Target, a DUF3939 domain-containing protein from Ammoniphilus (possibly one domain of it): MLKRFKRWLAPSSKQAEIEQPHQKWPLKEISIEEVKGAVARFAKEKADGIYLSVLIKENLALDYDLLAPYLKAIPKDPYYMSRETYEIFDEATTPHMIDQIQKAVDRYIDIEEKFPIEEGNANLKICYYKLRPYLKESPSFDTYLTTEENLITRKRPRQI

Starting minibinder, 83 residues: MAVTRERYERVRFRLEEEESDDPRFVKIRITLFDRDGGIRASKSVHVPRSASPDSRQEQIREAIDRMLGRPSRAERRARRRVQ

This is the structural model for those sequences.
Amino acid sequence: MLKRFKRWLAPSSKQAEIEQPHQKWPLKEISIEEVKGAVARFAKEKADGIYLSVLIKENLALDYDLLAPYLKAIPKDPYYMSRETYEIFDEATTPHMIDQIQKAVDRYIDIEEKFPIEEGNANLKICYYKLRPYLKESPSFDTYLTTEENLITRKRPRQI
Amino acid sequence: MAVTRERYERVRFRLEEEESDDPRFVKIRITLFDRDGGIRASKSVHVPRSASPDSRQEQIREAIDRMLGRPSRAERRARRRVQ
Repeated sequence: MLKRFKRWLAPSSKQAEIEQPHQKWPLKEISIEEVKGAVARFAKEKADGIYLSVLIKENLALDYDLLAPYLKAIPKDPYYMSRETYEIFDEATTPHMIDQIQKAVDRYIDIEEKFPIEEGNANLKICYYKLRPYLKESPSFDTYLTTEENLITRKRPRQI
Repeated sequence: MAVTRERYERVRFRLEEEESDDPRFVKIRITLFDRDGGIRASKSVHVPRSASPDSRQEQIREAIDRMLGRPSRAERRARRRVQ
């Protein structure tokens, strides 16, 4: 029953009135590599019970209240992170699509007990036709199944 | 035997705010109950204090899924790739 979430949707709003909401970090041009470094440092330094996904907002944008101390800045342009693969992007479309593909792949494997790959493809290329029951958006890029974790990647496997 | 395909949409639970050592977060104890009212699981999670209501909901949903045996897929996969 989804109504049970009502209790935790009621914010503990009393705390919000006590704190200063603004940080004094400057807006700067920040490279994606700098953002990746900050995320990696956050991941290494976080306490147990803090999931890395705390960095990901509803729209996949990164949370700079948490990351700005590592960057000593707030990026002028936002960065995004996929929930399913923890990959970082400078736009939201690709990480959203990756999340949808990964979910569809996982559901397909769970239900069909097969891998959703193209027949005869040595690279384990994901077959989007097989995913049609589980994936309503049409991907604009190829993905490949890695063999060790059912994790998808956009990197084509090594050719022999 | 765990039911890996069934998401726990009818699981009874309680949320309780706890003291957090980190002012950036609200610490929330999630208690899940079995059908007889006994405690099935209890864990604390950290939710960013600045999180929107929708983001907070997503964080709590993720935590409940993990408590019910859904693999922490991205976390485990990220750790394996770092090896």

The site includes the target's stretch from Lys46 to Glu58, together with Leu66, Arg83, Tyr86, Asp106 and Leu151. The binder meets it with two of its strands, a loop and both helices. All structures and effects on binding described here come from computational prediction, not from experiment. Mutations are always in the binder, and each trial is compared with the parent sequence, the best design up to that point.

In trial 1, phenylalanine in place of Glu58 may render the binder far more potent at binding the target. Both side chains rest against target Arg83 from helix 1, but an aromatic ring offers a broad face for a guanidinium group, which plausibly explains the gain. The binder also repositions, bringing its Arg73 against target Gln102 and its Glu75 against target Tyr51. The mutation is carried forward.

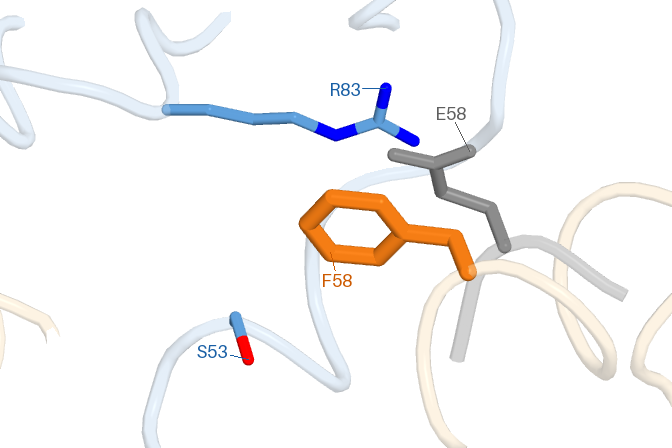
Phenylalanine in place of Glu58, with the old side chain gray, the new one orange, and target Ser53 and Arg83 blue. Dashes in these pictures mark polar contacts in a single prediction; some don't hold up in repeat predictions, and the text doesn't count them.

In trial 2, what arginine in place of Glu17 and lysine in place of Glu62 produce is tighter predicted binding. Arg17, on strand 1, only grazes target Pro11 and Ser12, while Lys62, in helix 1, gives up the glutamate's hydrogen bond to target Ser53. Elsewhere, binder His46 gains backbone pairing with target Gly49, and binder Glu75 loses hydrogen bonds. These contacts do not clearly explain the improvement or single out either mutation. Both join the parent sequence.

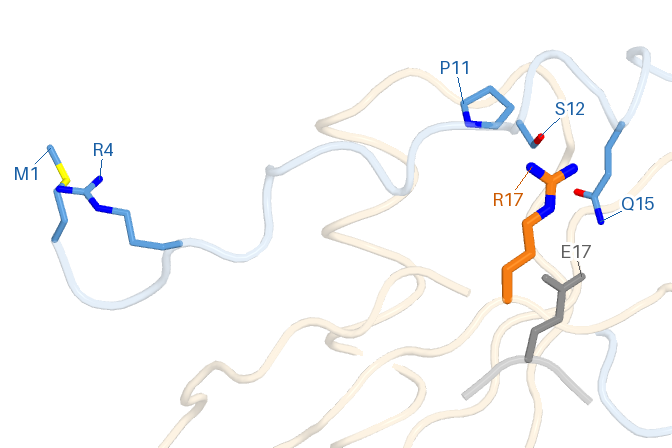
Arginine in place of Glu17, with target Pro11, Ser12 and Gln15.

In trial 3, when valine goes in place of Ile60 and proline in place of Arg61, predicted affinity falls sharply. No reliable complex emerges, although the original residues have almost no contact with the target. Proline lacks a backbone amide hydrogen and may disrupt helix 1. Neither mutation is kept.

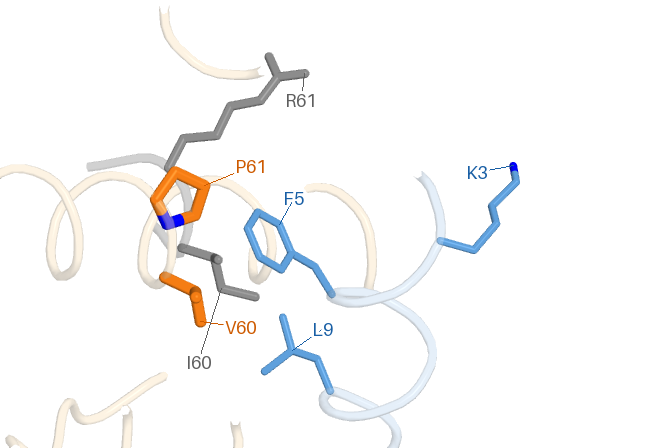
Valine in place of Ile60 and proline in place of Arg61, with target Lys3, Phe5 and Leu9.

In trial 4, leucine in place of Tyr8 and tyrosine in place of Arg80 may leave the binder much less potent than the parent sequence. Loop position 8 stays clear of the target. Arg80, in helix 2, forms a salt bridge with target Glu148, whereas the tyrosine finds no stable partner. Losing that charge pair is a likely contributor, and the pair of mutations is dropped.

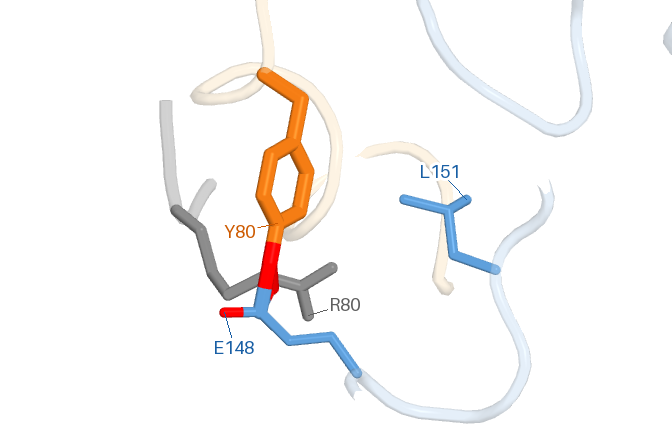
Tyrosine in place of Arg80, with target Glu148 and Leu151 and the old binder superposed on the new pose.

In trial 5, what tyrosine in place of Val82 produces is weaker modelled binding. The valine, near the end of helix 2, has no lasting target contact. The tyrosine reaches target Val39, Ala40, Leu52 and Met81 and hydrogen-bonds to the backbone of target Tyr86. However, the binder moves, and its strand 3 loses contacts with target Gly49 and Tyr51. Accommodating the ring seems to cost more than it returns, so valine stays.

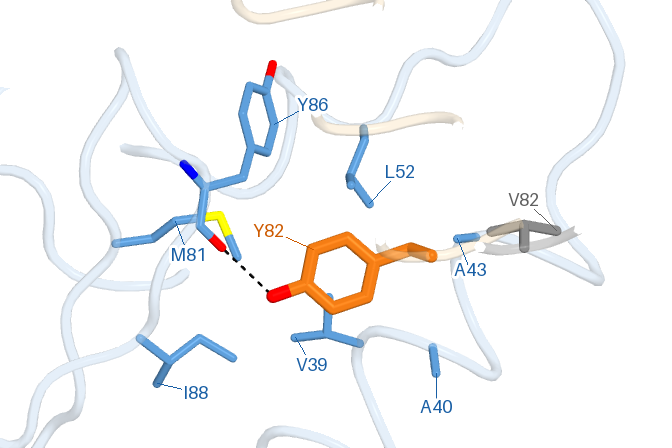
Tyrosine in place of Val82, with target Val39, Ala40, Leu52, Met81 and Tyr86.

In trial 6, when serine goes in place of Arg73, computed affinity drops steeply. From helix 2, the arginine forms a salt bridge with target Asp106, hydrogen-bonds to the backbone of target Glu149 and Asn150, and lies against target Gln102 and Leu151. Serine only brushes the aspartate. Binder Arg77 takes over some of these partners, but binder Ala74 and Arg80 lose theirs. This acidic region appears to need a long cationic side chain at position 73, and the arginine is retained.

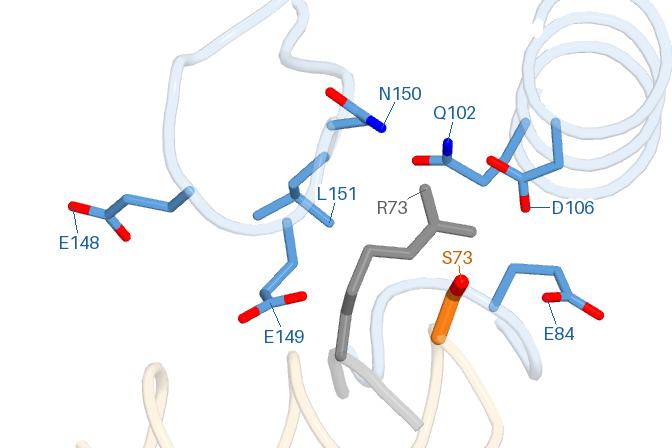
Serine in place of Arg73, with target Gln102, Asp106, Glu149, Asn150 and Leu151.

In trial 7, asparagine in place of both Arg49 and Arg73 may make the binder less potent. Loop residue Asn49 gains only a marginal contact with target Gln15. Asn73 hydrogen-bonds to target Asp106 but loses the arginine's other partners, suggesting that a short neutral amide cannot replace its charge and reach. The parent sequence is unchanged.

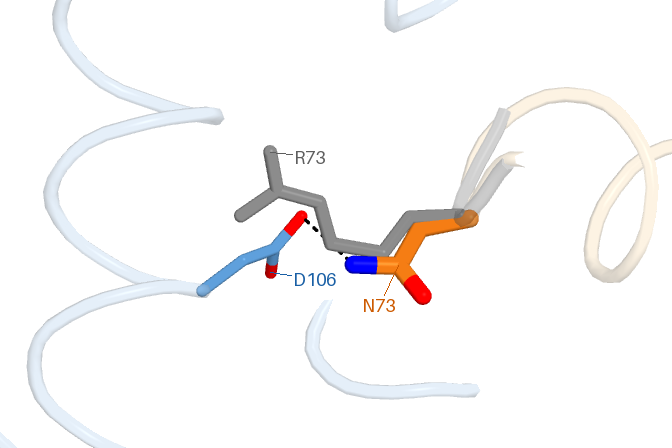
Asparagine in place of Arg73, with target Asp106 and the old binder superposed on the new pose.

In trial 8, what tyrosine in place of Asp54 and methionine in place of Gln57 produce is far weaker predicted binding. The binder can no longer be placed with confidence. Neither original residue, early in helix 1, holds a steady target contact in the parent sequence, so contacts do not explain the loss. Both mutations are discarded.

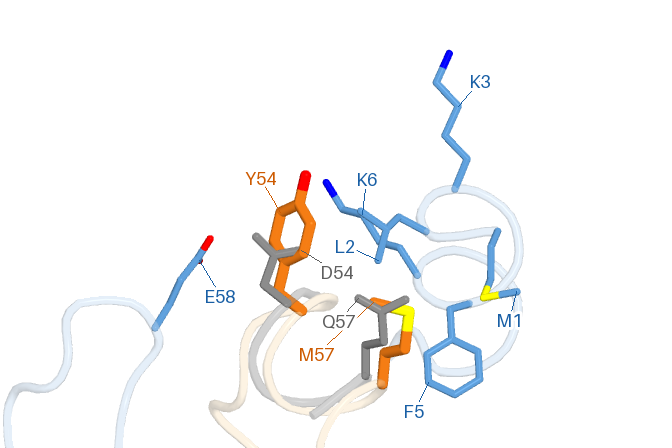
Tyrosine in place of Asp54 and methionine in place of Gln57, with target Lys3, Phe5, Lys6 and Glu58.

In trial 9, when leucine goes in place of Glu75, expected affinity falls a long way. The glutamate, in helix 2, lies against target Tyr86. Leucine makes only glancing contact with that residue and target Leu52, and binder Ala74 parts from target Thr85. The position may need a polar tip, since in the starting design the carboxylate bonds to target Lys46 and Tyr86. Glutamate stays.

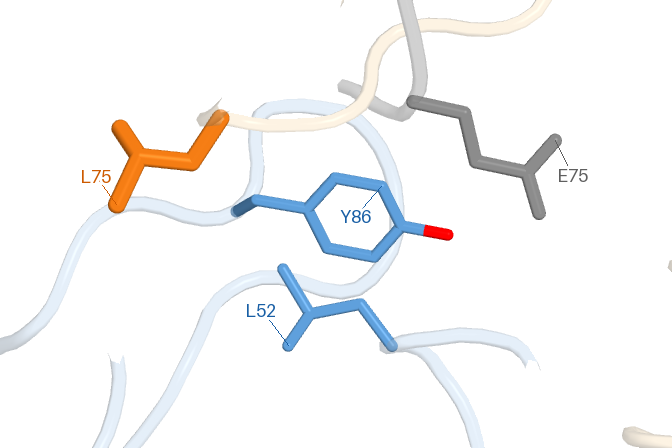
Leucine in place of Glu75, with target Leu52 and Tyr86 and the old binder superposed on the new pose.

In trial 10, aspartate in place of Ser55 and proline in place of Arg56 may render the binder far less potent. In the parent sequence, these helix 1 residues respectively hydrogen-bond to the backbone of target Glu58 and rest on target Trp8. The variant yields no dependable binding geometry. Charge repulsion from the aspartate or backbone constraint from the proline could be responsible, and neither is kept.

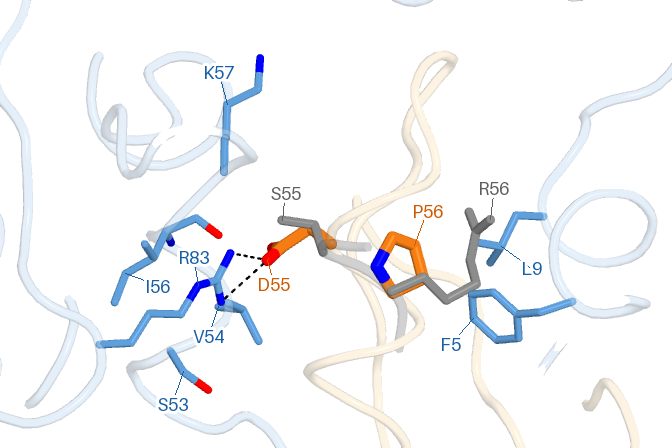
Aspartate in place of Ser55 and proline in place of Arg56, with target Val54, Ile56, Lys57 and Arg83.

In trial 11, what tyrosine in place of Arg66 and serine in place of Ala74 produce is weaker computed binding. Arg66, in helix 1, leans on target Tyr51, which the new ring scarcely reaches. Ala74, in helix 2, sits against target Thr85 and Tyr86, whereas serine hydrogen-bonds to target Glu149. The lost packing may outweigh the new polar contacts, which include some from binder Glu75. The parent sequence stands.

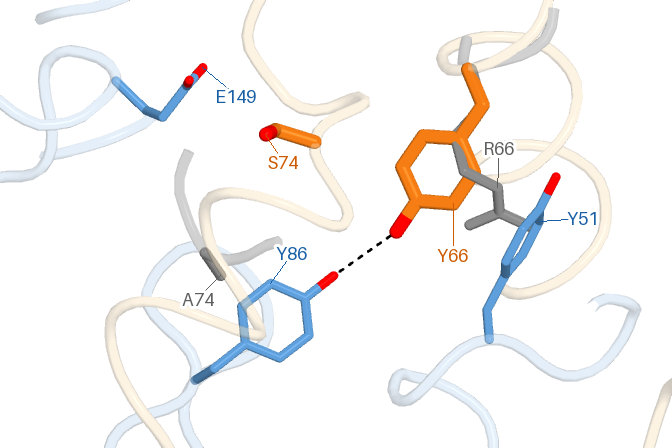
Tyrosine in place of Arg66 and serine in place of Ala74, with target Tyr51, Tyr86 and Glu149 and the old binder superposed on the new pose.

In trial 12, when valine goes in place of Pro23 and tyrosine in place of Arg73, predicted affinity declines severely. No credible complex is obtained. Pro23 has no stable target contact, though it may shape its loop. Tyrosine cannot form the arginine's salt bridge with target Asp106, consistent with the other substitutions at position 73. Both are set aside.

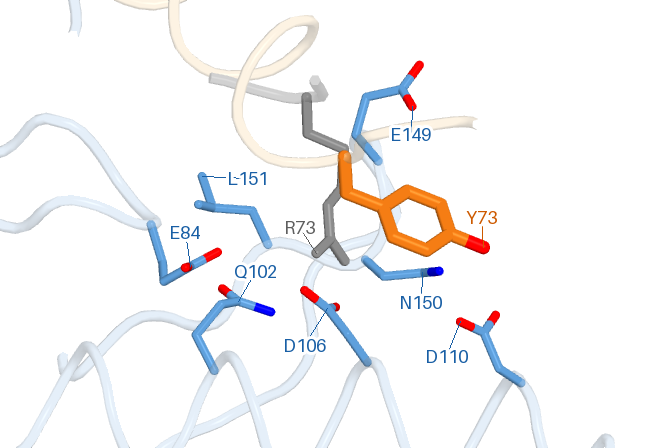
Tyrosine in place of Arg73, with target Gln102, Asp106, Glu149 and Leu151.

In trial 13, glutamine in place of His46 and lysine in place of Ser55 may make the binder less potent. On strand 3, glutamine preserves backbone pairing with target Gly49 but loses the histidine's additional hydrogen bond and packing there. Lys55 bonds to the backbone of target Val54 instead of Glu58, and binder Phe25 loses touch with that valine. Either mutation could account for the decline, and neither is adopted.

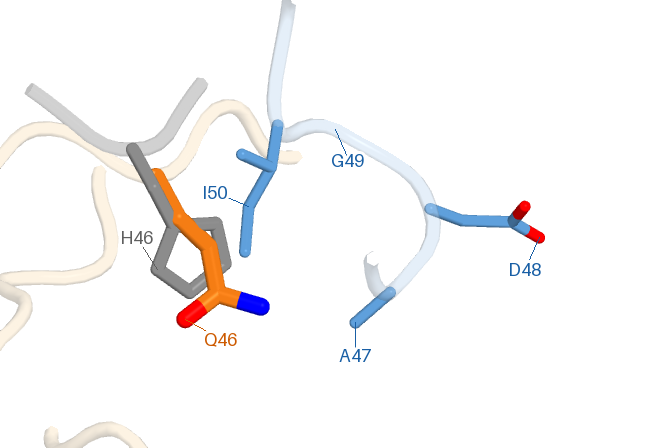
Glutamine in place of His46, with target Asp48, Gly49 and Ile50.

In trial 14, what glutamate in place of Ser44 and glutamine in place of Phe58 produce is much weaker modelled binding. Position 44, on strand 3, skims target Gly49 in both versions. Gln58 hydrogen-bonds to target Arg83 where the ring lay against it. Although two residues change, the result agrees with trial 1 in suggesting that this arginine prefers an aromatic partner. The parent sequence is retained.

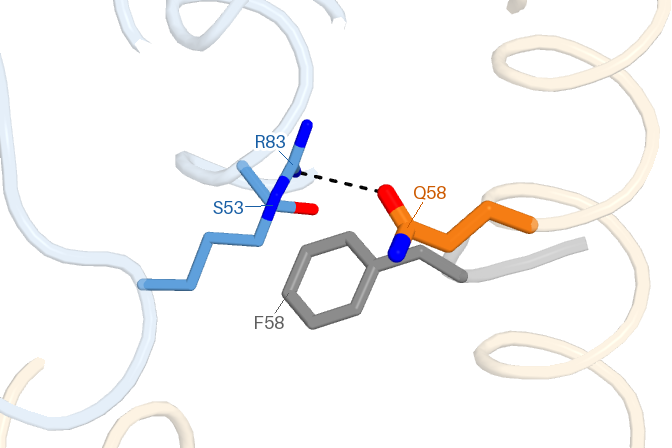
Glutamine in place of Phe58, with target Ser53 and Arg83.

In trial 15, when isoleucine goes in place of Glu9 and phenylalanine in place of Leu15, expected affinity drops greatly. Neither the loop position nor the strand 1 position steadily engages the target, before or after. Binder His46 loses its backbone pairing with target Gly49, but the contacts leave so large an effect unexplained. The mutations are not kept.

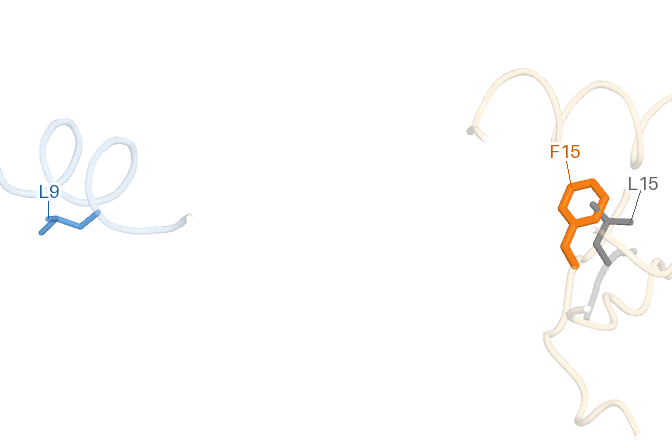
Phenylalanine in place of Leu15, with target Leu9.

In trial 16, glutamate in place of Lys43 and glutamine in place of Ser55 may render the binder more potent. Position 43, on strand 3, stays free of the target. Gln55 exchanges the serine's hydrogen bond for packing against target Lys57. As the binder resettles, His46 loses its backbone pairing, but salt bridges form from binder Asp54 to target Arg83 and from binder Glu75 to target Lys46. These may underlie the gain, which cannot be assigned to one mutation. Both are carried forward.

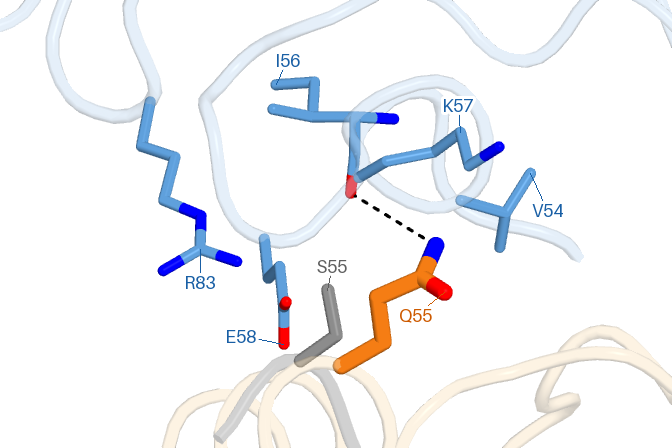
Glutamine in place of Ser55, with target Val54, Lys57, Glu58 and Arg83.

In trial 17, what tyrosine in place of both Ser72 and Val82 produces is far weaker predicted binding. Loop position 72 loses a faint contact with target Tyr86. Val82 now rests on target Ala43 and Lys44, and its replacement again extends to target Val39, Leu52 and Met81. Meanwhile, the salt bridge between binder Asp54 and target Arg83 breaks. As in trial 5, the ring's bulk may displace the binder. Neither mutation is retained.

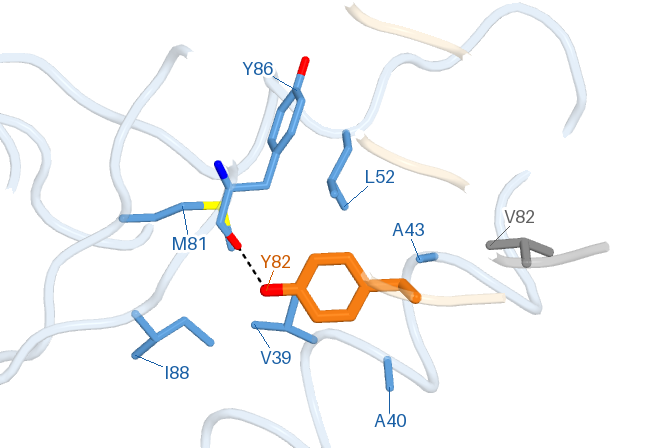
Tyrosine in place of Val82, with target Val39, Ala43, Leu52, Met81 and Tyr86 and the old binder superposed on the new pose.

In trial 18, when isoleucine goes in place of Val45 and glutamine in place of Glu75, computed affinity falls sharply. Ile45, on strand 3, adds only light contact with target Gly49 and Tyr51. Gln75 still touches target Tyr51 but forfeits the salt bridge to target Lys46 and the hydrogen bonds to target Tyr86 and the Leu52 backbone. Together with trial 9, this suggests that the carboxylate itself matters. The parent sequence is kept.

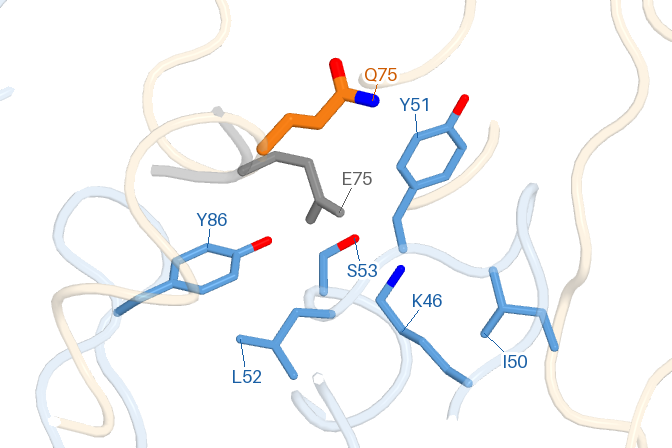
Glutamine in place of Glu75, with target Lys46, Tyr51, Leu52 and Tyr86.

The best design overall comes from trial 16 and carries Arg17, Glu43, Gln55, Phe58 and Lys62. It is predicted to bind far better than the starting design, through a confidently modelled interface.

Final sequence: MAVTRERYERVRFRLEREESDDPRFVKIRITLFDRDGGIRASESVHVPRSASPDQRQFQIRKAIDRMLGRPSRAERRARRRVQ

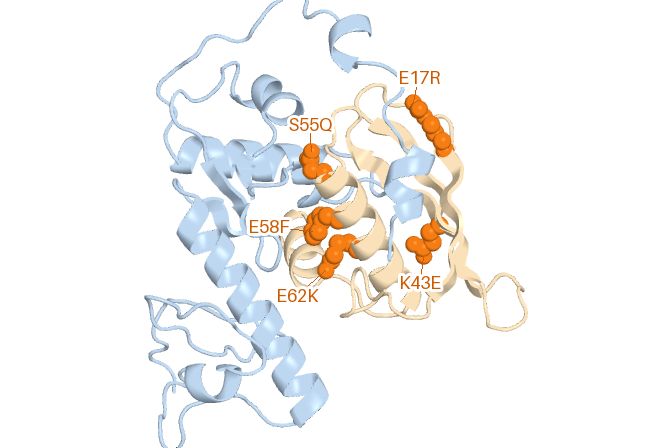
The final complex, with the target pale blue, the binder pale orange and the side chains that differ from the start as orange spheres.

The predictions favor an aromatic ring at binder position 58 against target Arg83, arginine at 73 reaching target Asp106 and Glu149, and glutamate at 75 among target Lys46, Tyr51 and Tyr86. Single mutations support each of these. Paired mutations give less direct support for His46 beside target Gly49, glutamine at 55 against target Lys57, Arg66 on target Tyr51, a small Ala74 against target Thr85 and Tyr86, and Arg80 near target Glu148 and Glu149. Binder Phe25 and Pro48, neither of them varied, cover the hydrophobic surface around target Val54.

The predictions disfavor removing the charge at 73 or 75 and placing a bulky tyrosine at 82, despite the contacts it adds. Both variants with proline in helix 1 also fare poorly, as do some that add hydrophobic side chains away from the interface, so a position without target contacts cannot be assumed free to change.